# A helical minibinder against methylated-DNA--protein-cysteine methyltransferase

The starting design was a 91-residue minibinder that laid its first and third helices against a helix and the neighbouring loops of its target, methylated-DNA--protein-cysteine methyltransferase from Nitratiruptoraceae. All structures and outcomes described here were predicted computationally, and none was tested by experiment.

Target sequence: MYSGYYVSPIGIIEIVTNEQNLIHIHFVYEQNEEKINELILESKEWLRNYFSKKIVSFPVPLVKAKRDFSQRVREIVQKIPFGTCLTYQEVAMRSGNEKAAQAVGQIMKHNPYAIIVPCHRVISKQGIGGYNGGIEIKKKLLEFEGCGLINL

Starting binder sequence: SLSPEEEVHLEAENALAISAVYLKRERLYRTEGDKEARVTAEEFKELLDKIKKVLKKLKKFPALKNQYEELDEFYRFLKREKKKAKKEEAQ

A model of the two together, with the target as the first chain:
């Protein structure tokens, strides 16, 4: 396992890879010892582009979700443009199961790939909703992106 | 027009982007056997020489300390990759 840390305007981001794939990206409260490989460096460069508002493809392979529905939801969420939001119900409708908004919420809660799979762009009808990294990080990400919502 | 600090910042960003491309090429060569993706020891050397010049410029701008640290991290990693490429080419 390899690990790296990216200090962003919003918080410290931990990156973990194996030899072939990104294992997770998420916000943490402190840095630890790094173990660098090329995947970590490629991921850091992508984060630098994101925080410069340069939208490019993420270059490191992700591990596919174990369940087909979870993978479909991830793929829908990955297509939500920078600065745009969808509701949990809108994601569920696009997945082909309009009644699955709560399941979409659970998938987003367990998203291992902050920012790359942009679950912060998925909100509730009543407000910002939850976030794996905490609601304050979600607020900061939405503010950074200029998403014109809303009930904070 | 860009200030001197803004120009060095852009040079650092370009160097980081090129470095990331070279690391991806080497990964594709190593993992998929794509010989056309391979980065040669000479290509690594040329990139490292350019990065070293940008690092010297970055030292003059305390506001760009983060850019220096990021590029220096790539520089050190690329030096190790050059050594690997040189060993492989000698075989």
């Amino acid at each position: 396992m390899y690990s790296g840390y990216y200090v962003s305007p919003i918080g410290i981001i931990e990156i973990v890879t194996n030899e072939q794939n990104l294992i997770h990206i998420h916000f943490v409260y402190e840095q630890n010892e790094e173990k660098i490989n090329e995947l970590i460096l490629e991921s850091k460069e992508w984060l630098r582009n994101y925080f410069s508002k340069k939208i490019v493809s993420f270059p490191v392979p992700l591990v596919k979700a174990k369940r087909d529905f979870s993978q479909r939801v991830r793929e829908i969420v990955q297509k939500i443009p920078f600065g745009t939001c969808l509701t949990y119900q809108e994601v569920a409708m696009r997945s082909g199961n309009e009644k699955a908004a709560q399941a979409v919420g659970q998938i987003m809660k367990h998203n291992p790939y902050a920012i790359i799979v942009p679950c912060h762009r998925v909100i509730s009808k009543q407000g910002i909703g939850g976030y794996n990294g905490g609601i304050e990080i979600k607020k900061k990400l939405l503010e950074f992106e200029g998403c014109g919502l809303i009930n904070l | 027009s860009l200030s001197p600090e803004e120009e060095v910042h852009l040079e650092a960003e370009n160097a980081l982007a090129i470095s990331a491309v070279y690391l991806k090429r080497e990964r594709l060569y190593r993992t998929e056997g794509d010989k056309e993706a391979r980065v040669t020891a000479e290509e690594f050397k040329e990139l490292l020489d350019k990065i070293k010049k940008v690092l010297k410029k970055l030292k003059k701008f305390p506001a760009l300390k983060n850019q220096y640290e990021e590029l220096d991290e790539f520089y050190r990693f690329l030096k190790r990759e050059k050594k690997k490429a040189k060993k492989e080419e000698a075989q």

At the centre of the interface, binder residues L23, F74 and F77 gathered around target L41. Salt bridges surrounded this nonpolar patch, joining binder R30 to target E38, binder R27 to target E42, binder E73 to target K44, and binder E13 to target R48.

## Helix 1 opposite target R48

The first mutant carried the swap L16→F, at a leucine that had rested against target R48. It ranked better and became the best design so far. The phenylalanine kept that contact and also reached target E45, probably because its broad ring could cover the nonpolar stems of both side chains. Elsewhere, binder R27 stopped touching target E38, and binder E81 came close to that glutamate.

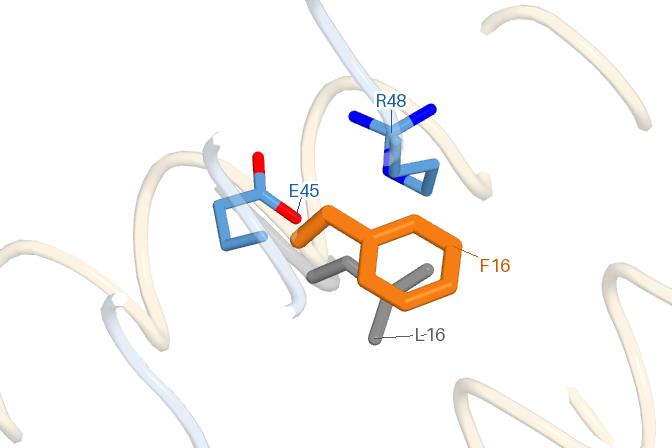
The L16→F swap beside target E45 and R48, with the old side chain in gray, the new one in orange and target residues in blue. Each close-up shows one of several predicted models, with close polar atoms joined by dashes; some don't hold up in repeat predictions, and the text doesn't count them.

Next, F16→Y added a hydroxyl to the ring that lay across target E45 and R48. The mutant ranked far worse, so phenylalanine stayed. The binder could no longer be placed reliably on the target, perhaps because the hydroxyl found neither room nor a partner to replace the water around it.

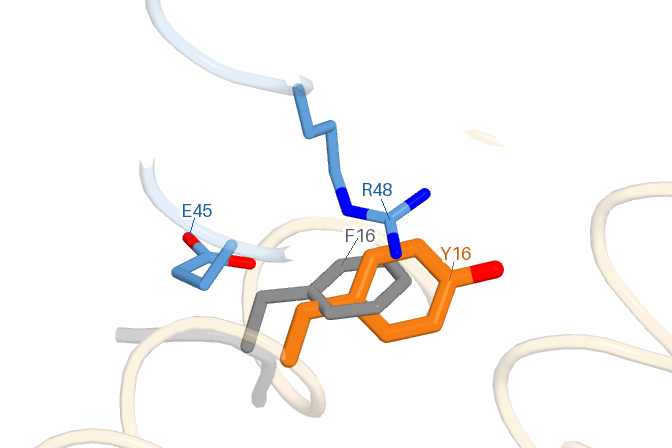
The F16→Y swap with target E45 and R48.

## Around target E38 and E42

The swap R80→K altered a helix 3 arginine that had no persistent contact with the target. This mutant ranked better, and the lysine was carried forward. It made no lasting contact either, so the contacts did not explain the gain.

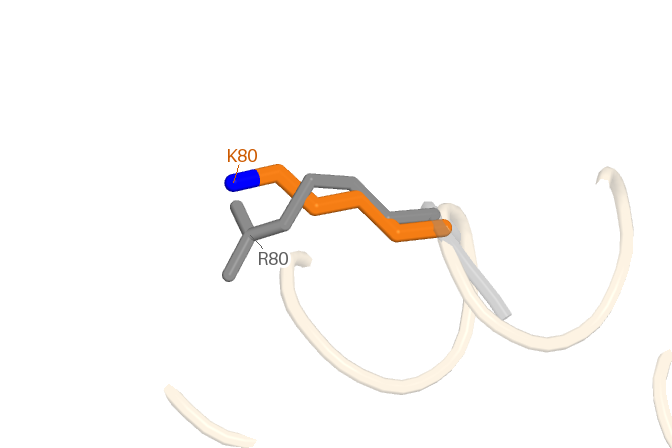
The R80→K swap, with no target residue near enough to be shown.

On helix 1, R27→Q replaced an arginine that touched target L39 and E42, formed a salt bridge with E42, and hydrogen-bonded to the backbone of target P59. The result ranked far worse and was set aside. Glutamine still lay against L39 and E42 but made neither polar interaction. Binder K24 picked up a hydrogen bond to the P59 backbone, and binder E81 moved away from target E38, but apparently neither change made up for the arginine.

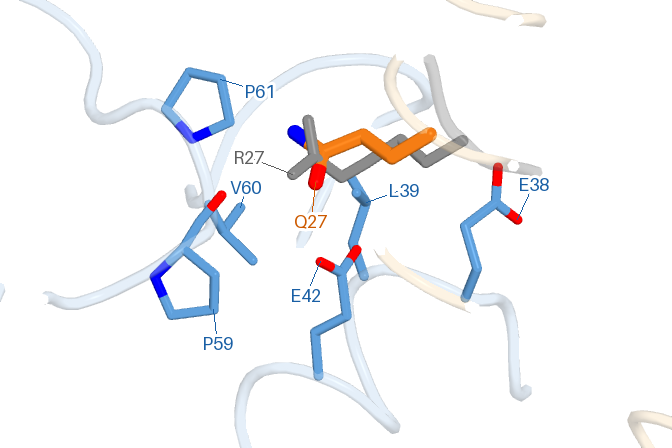
The R27→Q swap among target E38, L39, E42, P59, V60 and P61.

One position earlier, E26→D shortened a glutamate that only grazed target E38. It ranked far worse than the best design so far and was not kept. No dependable binding arrangement emerged. Aspartate retains the negative charge while offering less nonpolar surface and favouring helices less, and either difference may have mattered beside this acidic patch.

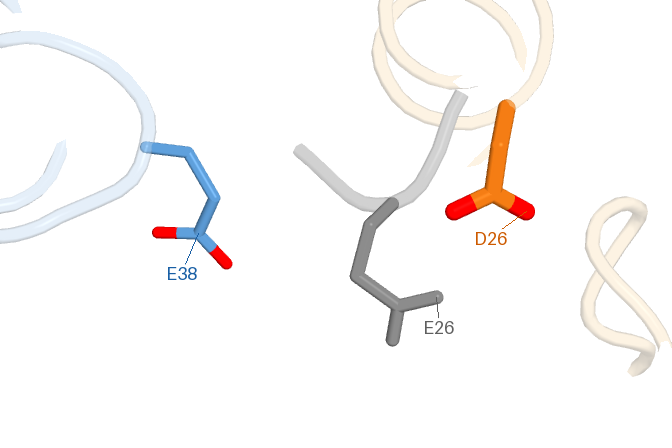
The E26→D swap, overlaid on the earlier design's pose, near target E38.

## Around target L41 and E45

With L23→Y, an aromatic ring replaced the helix 1 leucine that nestled against target E38 and L41. This mutant ranked far worse, and leucine was retained. The binder's position on the target became uncertain. A plausible reading is that tyrosine was too long and too polar at its tip for the middle of the interface.

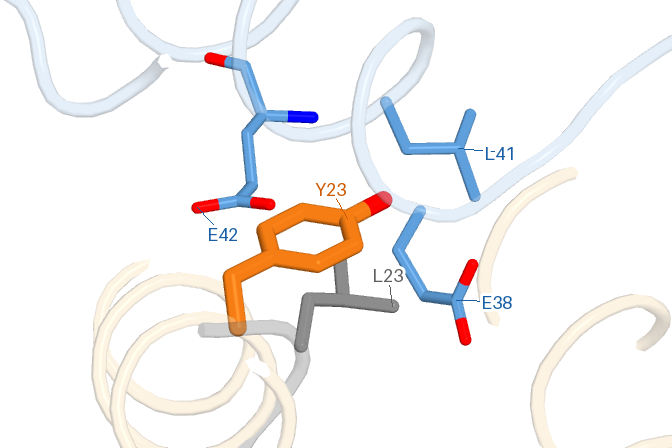
The L23→Y swap, superimposed on the earlier design's pose, with target E38, L41 and E42.

On helix 3, E73→D shortened a glutamate that leaned on target L41 and K44, formed a salt bridge with K44, and sat near the like charge of target E34. The mutant ranked far worse and was dropped. Aspartate preserved the salt bridge and remained near E34, but lost the packing against L41 and K44. Helix 1 suffered too: binder F16 left target E45, binder R27 no longer packed against target E42, and binder R30 lost a hydrogen bond to the backbone of target E19. The glutamate's length therefore seemed to contribute something that charge alone could not.

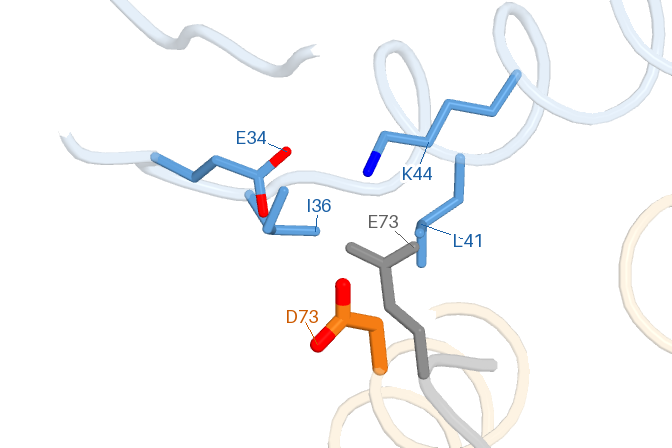
The E73→D swap with target E34, I36, L41 and K44.

The neighbouring swap, F74→L, removed a ring that touched target L41. It ranked far worse, leaving the best design so far unchanged. The prediction did not settle on a trustworthy complex. Leucine is also nonpolar, which suggests that the site depended on the size or flat shape of phenylalanine.

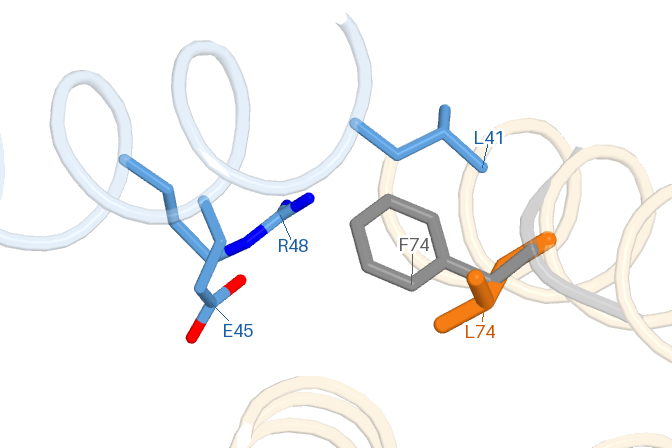
The F74→L swap, placed on the earlier design's pose, beside target L41, E45 and R48.

Back on helix 1, A20→H enlarged an alanine whose methyl group met target E45. Histidine ranked far worse, and alanine remained. There was no reliable placement from which to read new contacts, but a bulky polar ring may have crowded the gap between the binder and target helices.

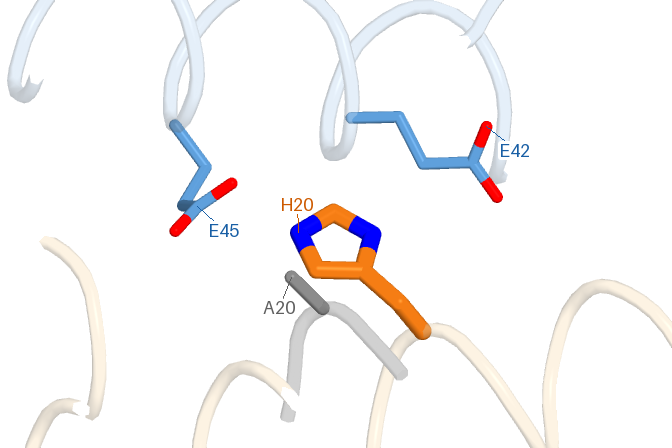
The A20→H swap opposite target E42 and E45.

## The rim beside target E38

The swap E81→D changed a helix 3 glutamate whose negative charge lay close to that of target E38. This mutant ranked far worse and was discarded. Aspartate made no consistent contact with the target. Binder E73 gained a contact with target I36, but packing was lost between binder F16 and target E45 and between binder R27 and target E42, along with the hydrogen bond from binder R30 to the target E19 backbone. Any relief of repulsion was apparently outweighed, possibly because aspartate unsettled the helix and altered how the binder sat.

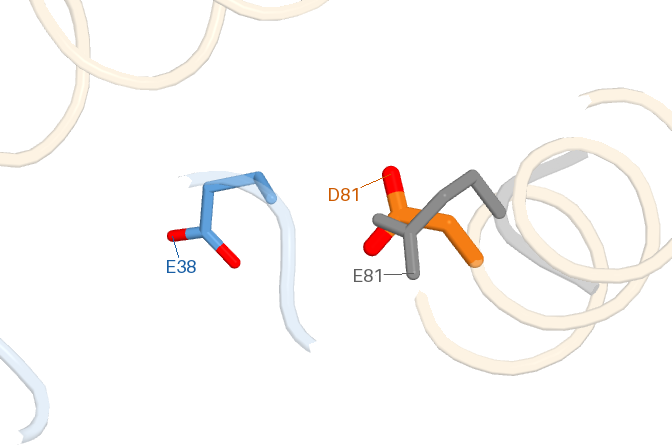
The E81→D swap near target E38.

In E26→I, a branched nonpolar side chain replaced the helix 1 glutamate that brushed target E38. The mutant ranked better and took over as the best design so far. Isoleucine settled against E38, and binder R27 now reached target P61, although binder A20 lost touch with target E45 and binder R30 lost its hydrogen bond to the target E19 backbone. The likely benefit was that isoleucine, unlike glutamate or aspartate, could cover the stem of E38 without bringing another negative charge near it.

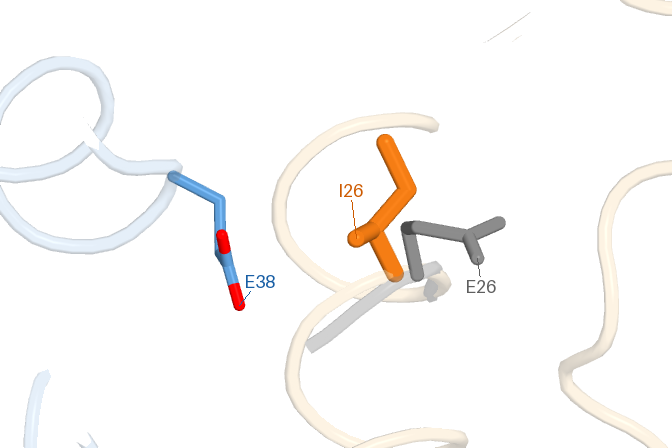
The E26→I swap beside target E38.

## Along the target helix from L41 to R48

The swap F74→L was then made in this updated design, where the phenylalanine touched both L41 and E45 of the target. Once more it ranked far worse, and the ring was kept. The complex again could not be modelled with confidence, strengthening the inference that leucine filled this space poorly.

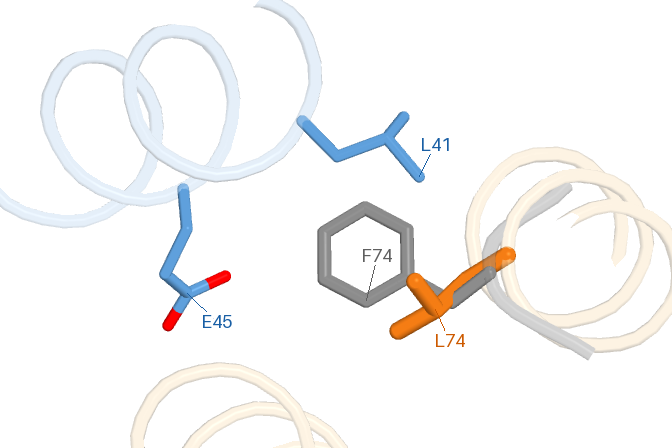
The F74→L swap, overlaid on the earlier design's pose, with target L41 and E45.

With R27→K, lysine replaced the arginine that now contacted target L39, E42 and P61 while holding its salt bridge to E42 and its hydrogen bond to the P59 backbone. The mutant ranked far worse, so arginine stayed. Lysine reproduced these interactions except for the contact with P61, and binder E81 moved away from target E38. Such modest changes only partly explained so large a drop. Taken with the glutamine mutant, they suggested that arginine's reach and flat guanidinium group mattered beyond its positive charge.

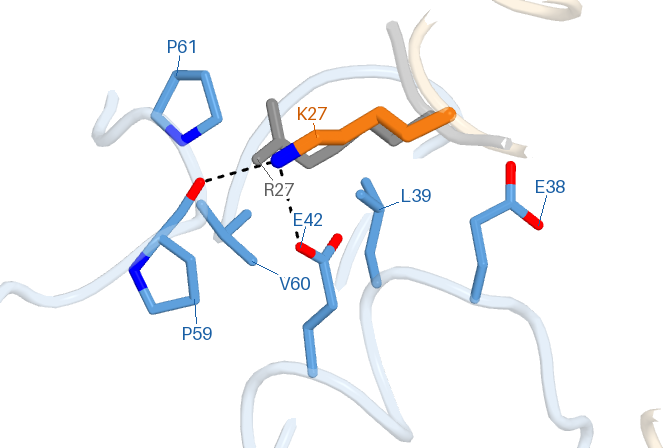
The R27→K swap among target E38, L39, E42, P59, V60 and P61.

The swap F16→E put an acid in place of the ring spanning target E45 and R48. It ranked far worse and was not carried forward. Glutamate lay against R48 and formed a salt bridge with it, but traded the packing on E45 for a close approach of like charges. Binder E13 also lost a salt bridge with target K54. Considering leucine, tyrosine and glutamate together, the position appeared to prefer a broad, wholly nonpolar side chain despite its charged neighbours.

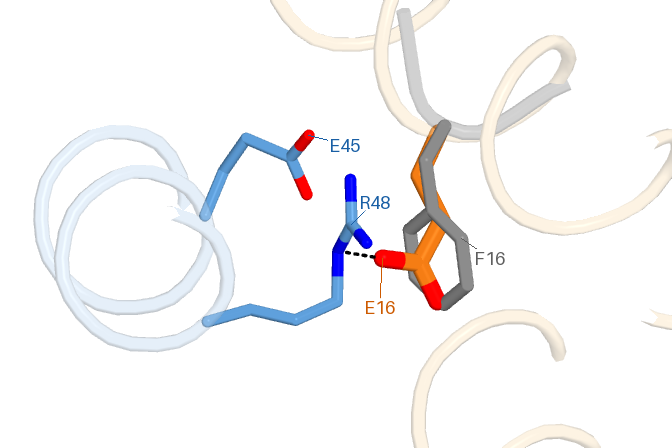
The F16→E swap with target E45 and R48.

On helix 3, E70→D shortened a glutamate that made only glancing contact with target Y6 and R48. This mutant ranked better, and the swap was kept. Aspartate rested against R48, though no salt bridge was seen. The shorter side chain may simply have fitted more neatly beside the arginine.

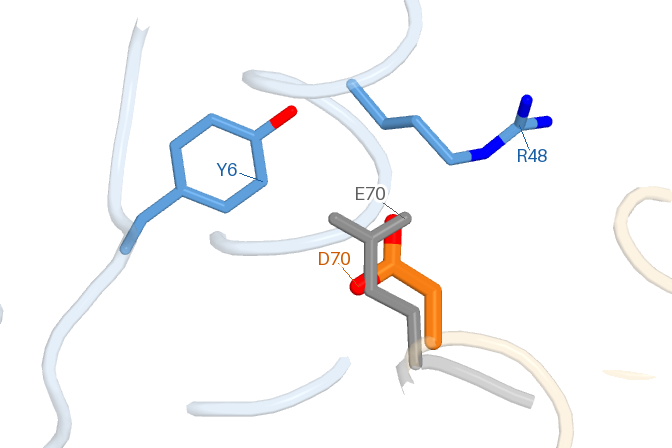
The E70→D swap near target Y6 and R48.

## The interface as a whole

The best design overall carried L16→F/E26→I/E70→D/R80→K. It ranked far better than the starting design, and its interface was predicted with confidence.

Final binder sequence: SLSPEEEVHLEAENAFAISAVYLKRIRLYRTEGDKEARVTAEEFKELLDKIKKVLKKLKKFPALKNQYEDLDEFYRFLKKEKKKAKKEEAQ

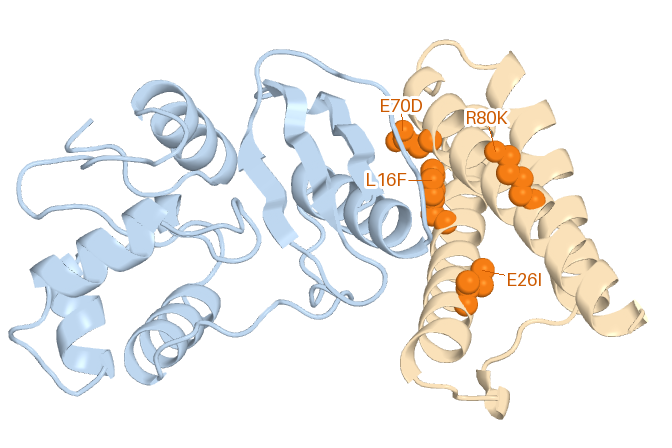
The whole final complex, with the target in pale blue, the binder in pale orange and the side chains that differ from the start as orange spheres.

Against this target, the predictions favoured a nonpolar centre formed by binder L23, F74 and F77 around target L41, with leucine preferred over tyrosine at 23 and phenylalanine over leucine at 74. They also favoured nonpolar cover for charged target side chains, supplied by binder F16 over E45 and R48 and by binder I26 against E38.

Among the binder's charged positions, they favoured arginine at 27 to span target E42 and the P59 to P61 loop, glutamate at 73 to reach target L41 and K44, and aspartate at 70 beside target R48. Lysine was preferred at 80 without an evident contact. Binder E13 and R30 supplied salt bridges and T31 touched target Q20, but these positions, like F77, were never varied.

The changes to avoid in the binder, according to the predictions, were a hydroxyl or an acid at 16, a bulky ring at 20 or 23, and aspartate at 26, 73 or 81. Even swaps that preserved a salt bridge, as at 27 and 73, were disfavoured when the accompanying packing was lost.